# A nanobody on the helical face of a LuxR family regulator

The surface covered by this nanobody belongs to a LuxR family transcriptional regulator from Actinomycetes. It is formed by two helical segments, their adjoining loops and the end of the chain.

Target sequence: MLGQQIVDDPCLTSDEIRLLAQIASGVTADVAARRLELSARTLRRRLRHICDRIGVNTPIEAVVWAARRQLI

Starting nanobody: QVQLQESGGGVVGPGGSLRLACAFSGRTDGIVINAWFRQTPGEERDFVAAILPIYGLKSYGDFVEGRFTITRDNAKNTVNLQMNFLKPEDTADYYCAALAPVGPNKLDIYWGQGTQVTVSS

Numbering runs sequentially along each chain and follows no antibody scheme. All structures and binding outcomes here are computed predictions, with no measurements behind them.

One target helix presents Ala21, Ala24 and Ser25 and leads into a loop of Gly26, Val27 and Thr28. The other, preceded by Asn57 and Thr58, displays the nonpolar Ile60, Val63, Val64 and Ala67 between Glu61 and Arg68. Ile72 ends the chain. The nanobody meets this surface with its three CDR loops and part of its framework. Each round makes one or more replacements in the template, the best design so far, and is judged against it.

## CDR2 beside the target's Ile60

Round 1 introduces Leu52Met, and under this variant interaction with the target is predicted to be favoured. Both leucine and methionine rest against the target's Ile60, while the binder's Tyr55 gains a hydrogen bond to the backbone of target Val27. The flexible, unbranched methionine may let CDR2 settle more comfortably while keeping a nonpolar contact. Met52 enters the template.

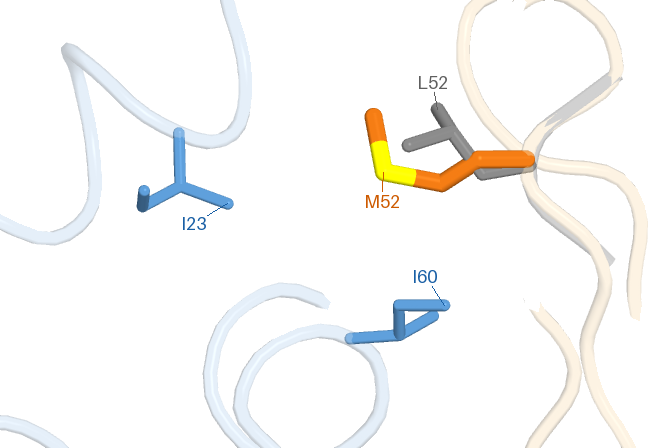
Leu52Met beside target Ile23 and Ile60, with the old side chain gray, the new one orange and target residues blue. These views use one predicted model apiece and draw its polar contacts as dashes; the text goes by what most predictions agree on, which may be fewer bonds.

If the binder takes on Leu57Glu in round 2, its engagement with the target will likely be enhanced. This CDR2 position lies against target Ile60 before and after, so the contacts do not explain the gain. Possibly glutamate's methylene groups supply enough packing while its charged tip faces water. Glu57 is carried forward.

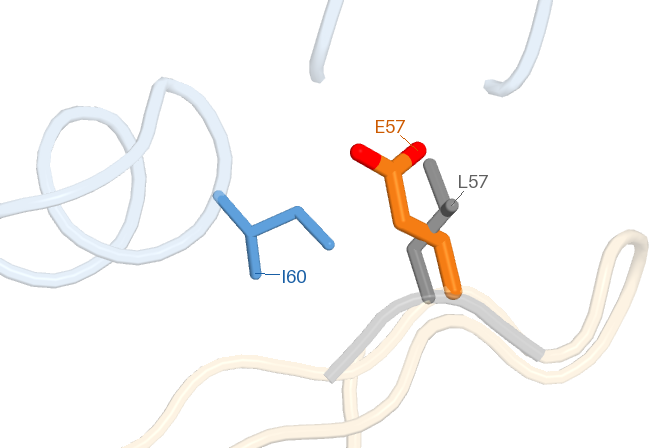
Leu57Glu next to target Ile60.

## CDR1 and CDR3 along the helices

Round 3 combines Val32Met/Lys106Tyr/Ile109Val, and the calculation suggests poorer binding. In CDR1, Met32 reaches target Ser25, where valine only grazes Ala24. In CDR3, Tyr106 keeps the contact with target Ile72, and Val109 those with Ala67 and Arg68. Elsewhere, however, the binder loses the backbone hydrogen bond between its Arg45 and target Arg68, along with the packing of Met52 on Ile60 and Asn105 on Ala21. These scattered losses suggest a small shift of the whole binder, attributable to no single replacement. The template stands.

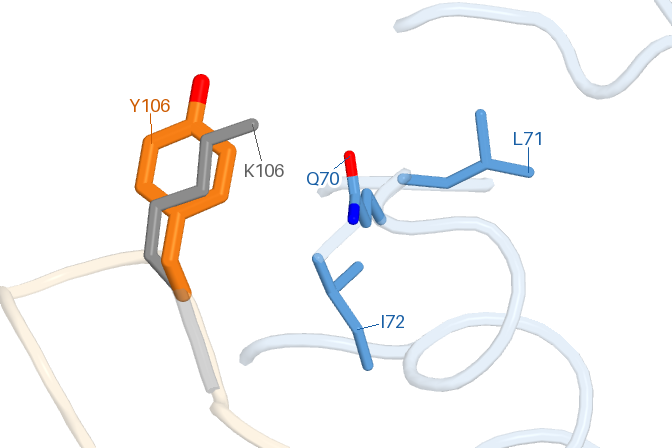
Lys106Tyr near target Gln70, Leu71 and Ile72.

## Position 59 and the target's Thr58

Carrying Ile33Gly/Ser59Gly/Ile109Leu in round 4, the binder forms a predicted interaction far weaker than the template's. Ile33 in CDR1 normally spans target Ile60, Val63 and Val64, whereas glycine makes no lasting contact. Ser59 in CDR2 lies against target Thr58 and hydrogen-bonds to it, whereas glycine merely skims the area. Leu109 retains target Arg68 but leaves Ala67. Removing both a hydrophobic anchor and a polar one probably accounts for the loss, though their shares are unknown. The variant is dropped.

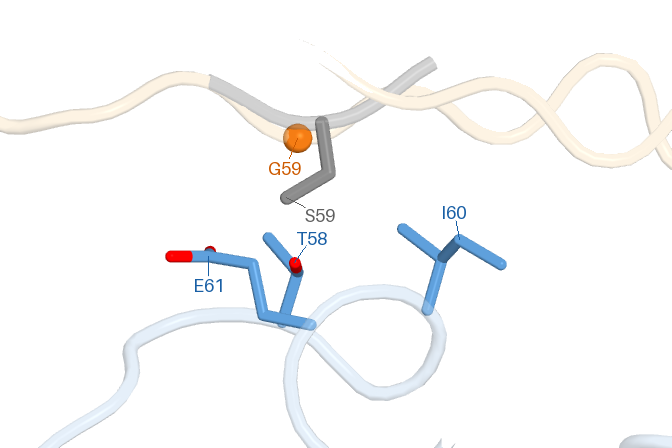
Ser59Gly beside target Thr58, Ile60 and Glu61.

Under Ser59Asn alone, in round 5, interaction is predicted to be strongly disfavoured. The modelled complex is too uncertain for its contacts to be read. Asparagine can form hydrogen bonds, but its amide is bulkier and reaches farther than a serine hydroxyl. The spot beside target Thr58 therefore seems to demand a particular size and geometry as well as polarity. Ser59 stays.

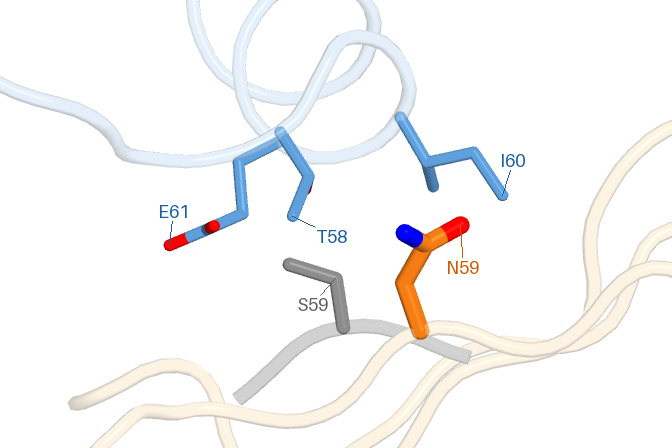
Ser59Asn with target Thr58, Ile60 and Glu61.

With Ser59Ile/Ile109Leu in round 6, engagement will likely be severely impaired. No dependable binding arrangement emerges. Isoleucine has no hydroxyl to offer target Thr58 and branches close to the backbone, so crowding is plausible, although a contribution from Leu109 cannot be excluded. Neither replacement is kept.

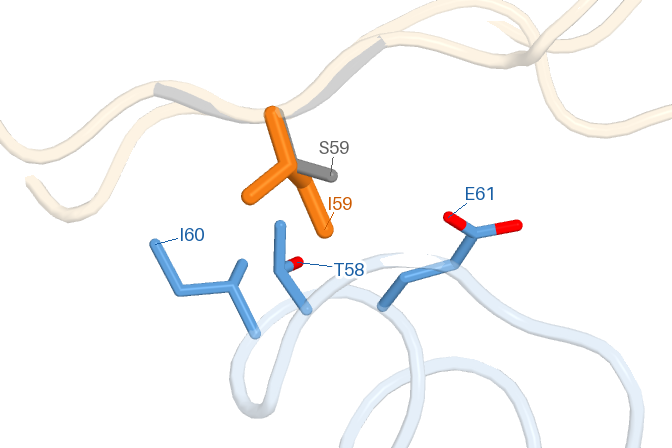
Ser59Ile, with the variant laid onto the earlier design's pose, near target Thr58, Ile60 and Glu61.

Modelling Ser59Leu/Ile109Asp in round 7 suggests much poorer binding. Again the binder cannot be placed reliably. Leucine removes the hydrogen-bonding group at 59, while aspartate puts a charge where isoleucine covers target Ala67 and Arg68. Either could be costly, and the nearby arginine does not rescue the pair. The template is unchanged.

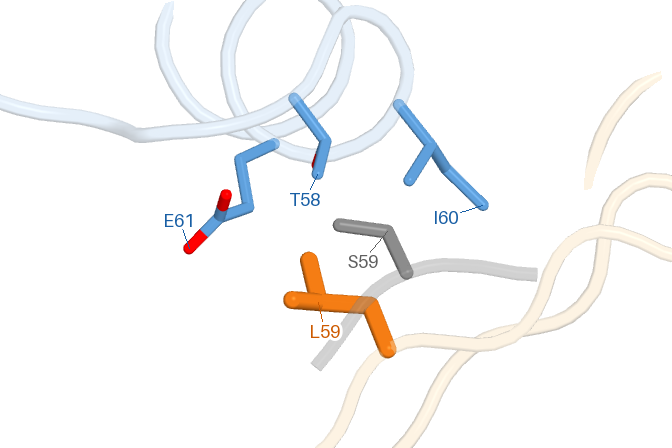
Ser59Leu alongside target Thr58, Ile60 and Glu61.

## The nonpolar face and the adjoining loop

Carrying Ile33Phe/Tyr55Asn/Leu107Phe in round 8, the binder is expected to interact far more weakly than the template. Phe33 meets the same target residues as isoleucine, but Asn55 in CDR2 gives up tyrosine's packing on target Val27 and Thr28. In CDR3, Phe107 spreads over target Ala21, Ala24, Ser25 and Ile72, without leucine's contact with Ala67 or its backbone hydrogen bond to Ile72. The binder's framework residues Phe37 and Arg45 lose their hold on target Arg68, and its Glu57 leaves Ile60. The added bulk, perhaps at 33, may displace the binder. The set is discarded.

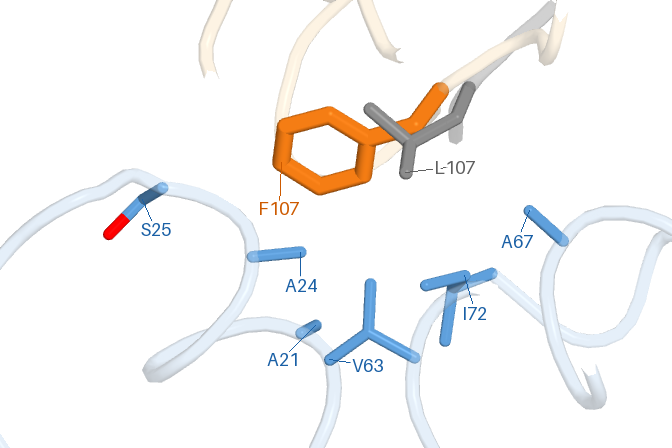
Leu107Phe among target Ala21, Ala24, Ser25, Val63, Ala67 and Ile72.

Under Ile33Gly/Met52Leu/Ile54Asp in round 9, interaction is predicted to be heavily disfavoured. There is no trustworthy pose to inspect. The replacements strip the side chain from 33, undo the gain of round 1 and put a charge at a CDR2 position that only brushes target Gly26. The recurrence of Gly33 in a large loss supports an anchoring role for isoleucine without isolating it. The template remains.

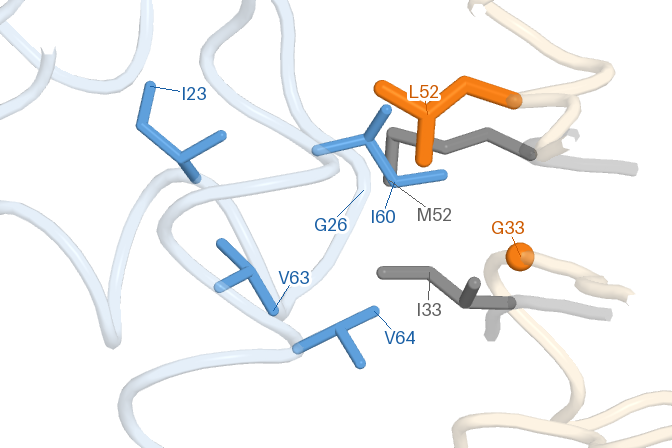
Met52Leu and Ile33Gly near target Ile23, Gly26, Ile60, Val63 and Val64.

If the binder takes on Ile54Ser/Tyr55Ser/Ile109Leu in round 10, its engagement will likely be preserved. Position 54 remains marginal to target Gly26, Ser55 loses the contacts with Val27 and Thr28, and Leu109 covers Ala67 and Arg68 as isoleucine does. Tyrosine thus appears dispensable, and Leu109 an unlikely main cause of the losses in rounds 4 and 6. With no gain, nothing is carried forward.

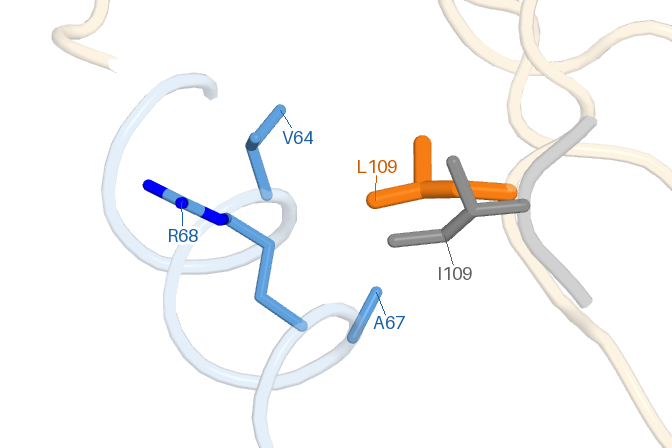
Ile109Leu against target Val64, Ala67 and Arg68.

For Ile54Leu/Lys106Gly/Leu107Ser in round 11, the calculation suggests poorer binding. Leu54 is as peripheral as isoleucine. Gly106 and Ser107 make only glancing contact with target Ile72, and both the packing on Ala67 and the backbone hydrogen bond from position 107 disappear. Shrinking these neighbouring side chains probably leaves a nonpolar patch poorly covered. The template is retained.

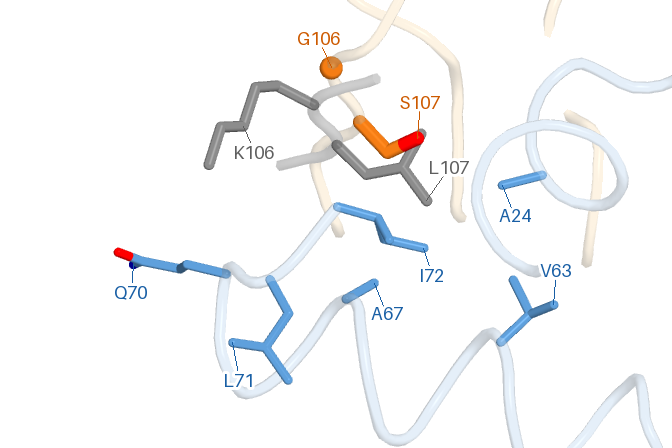
Leu107Ser and Lys106Gly near target Ala24, Val63, Ala67 and Ile72.

Carrying Tyr55Arg/Leu107Phe in round 12, the binder forms a predicted interaction stronger than the template's. Arg55 exchanges tyrosine's packing for hydrogen bonds to the backbone of target Gly26 and Val27, a natural role for a guanidinium group near loop carbonyls. Phe107 gives up the backbone hydrogen bond but covers target Ala21, Ala24 and Ile72, where small alanines leave room for a ring. The binder's Leu99 moves from target Val64 to Ala67. Both replacements join the template with the credit undivided, and Phe107 alone seems unlikely to explain round 8.

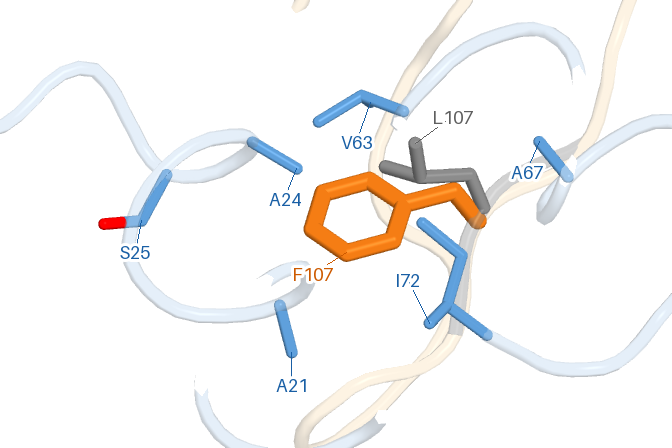
Leu107Phe facing target Ala21, Ala24, Ser25, Val63, Ala67 and Ile72.

## The rim of the interface

Under Val32Thr/Pro101Gln/Ile109Leu in round 13, interaction is predicted to be favoured. Threonine resembles valine in shape, but adds a hydroxyl, and Thr32 hydrogen-bonds to the backbone of target Ala24 while lying against Ser25. Gln101 in CDR3 also reaches Ser25, where proline has no stable contact, and so does the binder's Phe107. Leu109 keeps only target Arg68, and the binder's Lys106 leaves Ile72. A better match to this polar helix end is a plausible source of the gain, though no replacement is tested alone. All three are adopted.

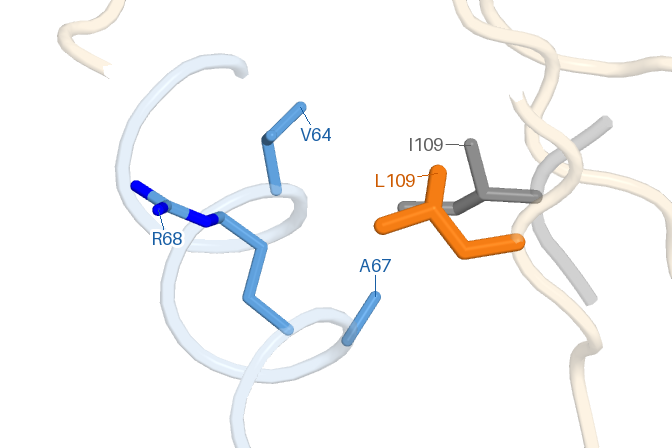
Ile109Leu beside target Val64, Ala67 and Arg68.

With Pro53Leu/Asn105Gly in round 14, engagement will likely be preserved. Position 53 in CDR2 has no persistent target contact in either form, while Gly105 in CDR3 loosens asparagine's packing on target Ala21. Binder Met52 and Ile54 gain contact with target Ile23 and Gly26, as Ile33 leaves Val64 and Gln101 leaves Ser25. These changes may offset one another, and the template stays.

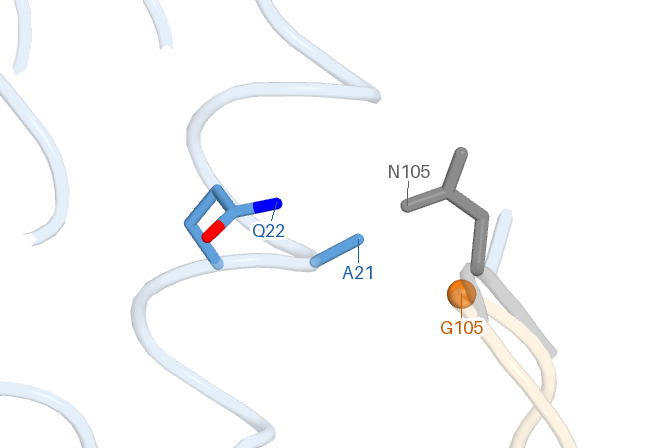
Asn105Gly near target Ala21 and Gln22.

Modelling Arg55Ser/Asp108Gln in round 15 suggests essentially unchanged binding. In the current template, Arg55 simply rests on target Thr28, without the hydrogen bonds of round 12, and serine gives up that contact. Position 108 in CDR3 does not engage the target in either form. As in round 10, a long side chain at 55 appears optional. Neither replacement is adopted.

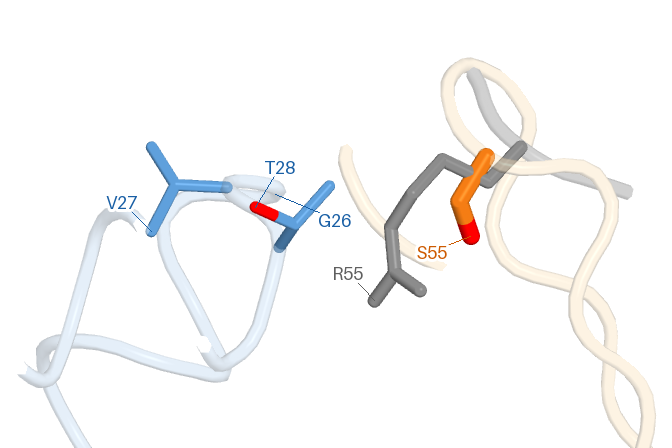
Arg55Ser by target Gly26, Val27 and Thr28.

Carrying Pro53Leu alone in round 16, the binder forms a predicted interaction that roughly matches the template's. Leucine, like proline, makes no sustained contact, and the shifts at binder positions 33, 52 and 54 repeat those of round 14. The similar outcome implies that Asn105Gly also matters little there. The template is kept.

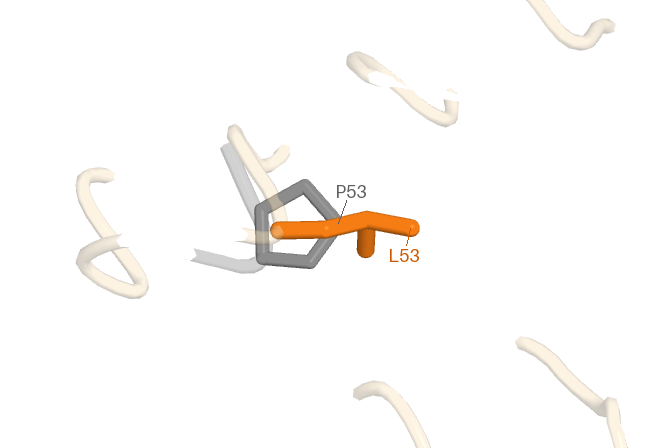
Pro53Leu, with no target residue close enough to be drawn.

## The assembled interface

The best design is the template from round 13, which carries Val32Thr/Leu52Met/Tyr55Arg/Leu57Glu/Pro101Gln/Leu107Phe/Ile109Leu. It is predicted to bind far better than the starting nanobody, with a confidently modelled interface.

Its sequence: QVQLQESGGGVVGPGGSLRLACAFSGRTDGITINAWFRQTPGEERDFVAAIMPIRGEKSYGDFVEGRFTITRDNAKNTVNLQMNFLKPEDTADYYCAALAQVGPNKFDLYWGQGTQVTVSS

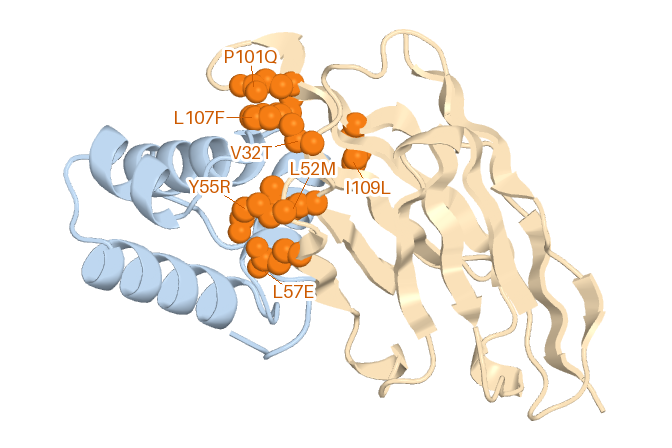
The whole final complex, with the target pale blue, the binder pale orange and side chains that differ from the start as orange spheres.

The predictions favour a hydrophobic centre with well-fitted polar edges. On the binder, Ile33 covers target Ile60, Val63 and Val64, with methionine preferred over leucine at 52 and glutamate over leucine at 57. A large nonpolar residue at 107 suits the patch between target Ala21, Ala24 and Ile72, while isoleucine or leucine at 109 lies against Arg68. The framework's Phe37, Arg45, Phe47 and Asp62, never varied here, add contacts from target Asn57 to Arg68.

At the edges, the predictions favour serine at 59 for its hydrogen bond to target Thr58 and, as part of a combined gain, the polar Thr32 and Gln101 near Ser25. Positions 53, 54, 55, 105 and 108 appear more tolerant. The clearest thing to avoid is replacing Ser59, since every variant that does so fares far worse in the models. Glycine or phenylalanine at 33, aspartate at 109 and shrinking 106 and 107 together also accompany predicted losses, though only in combination with other replacements.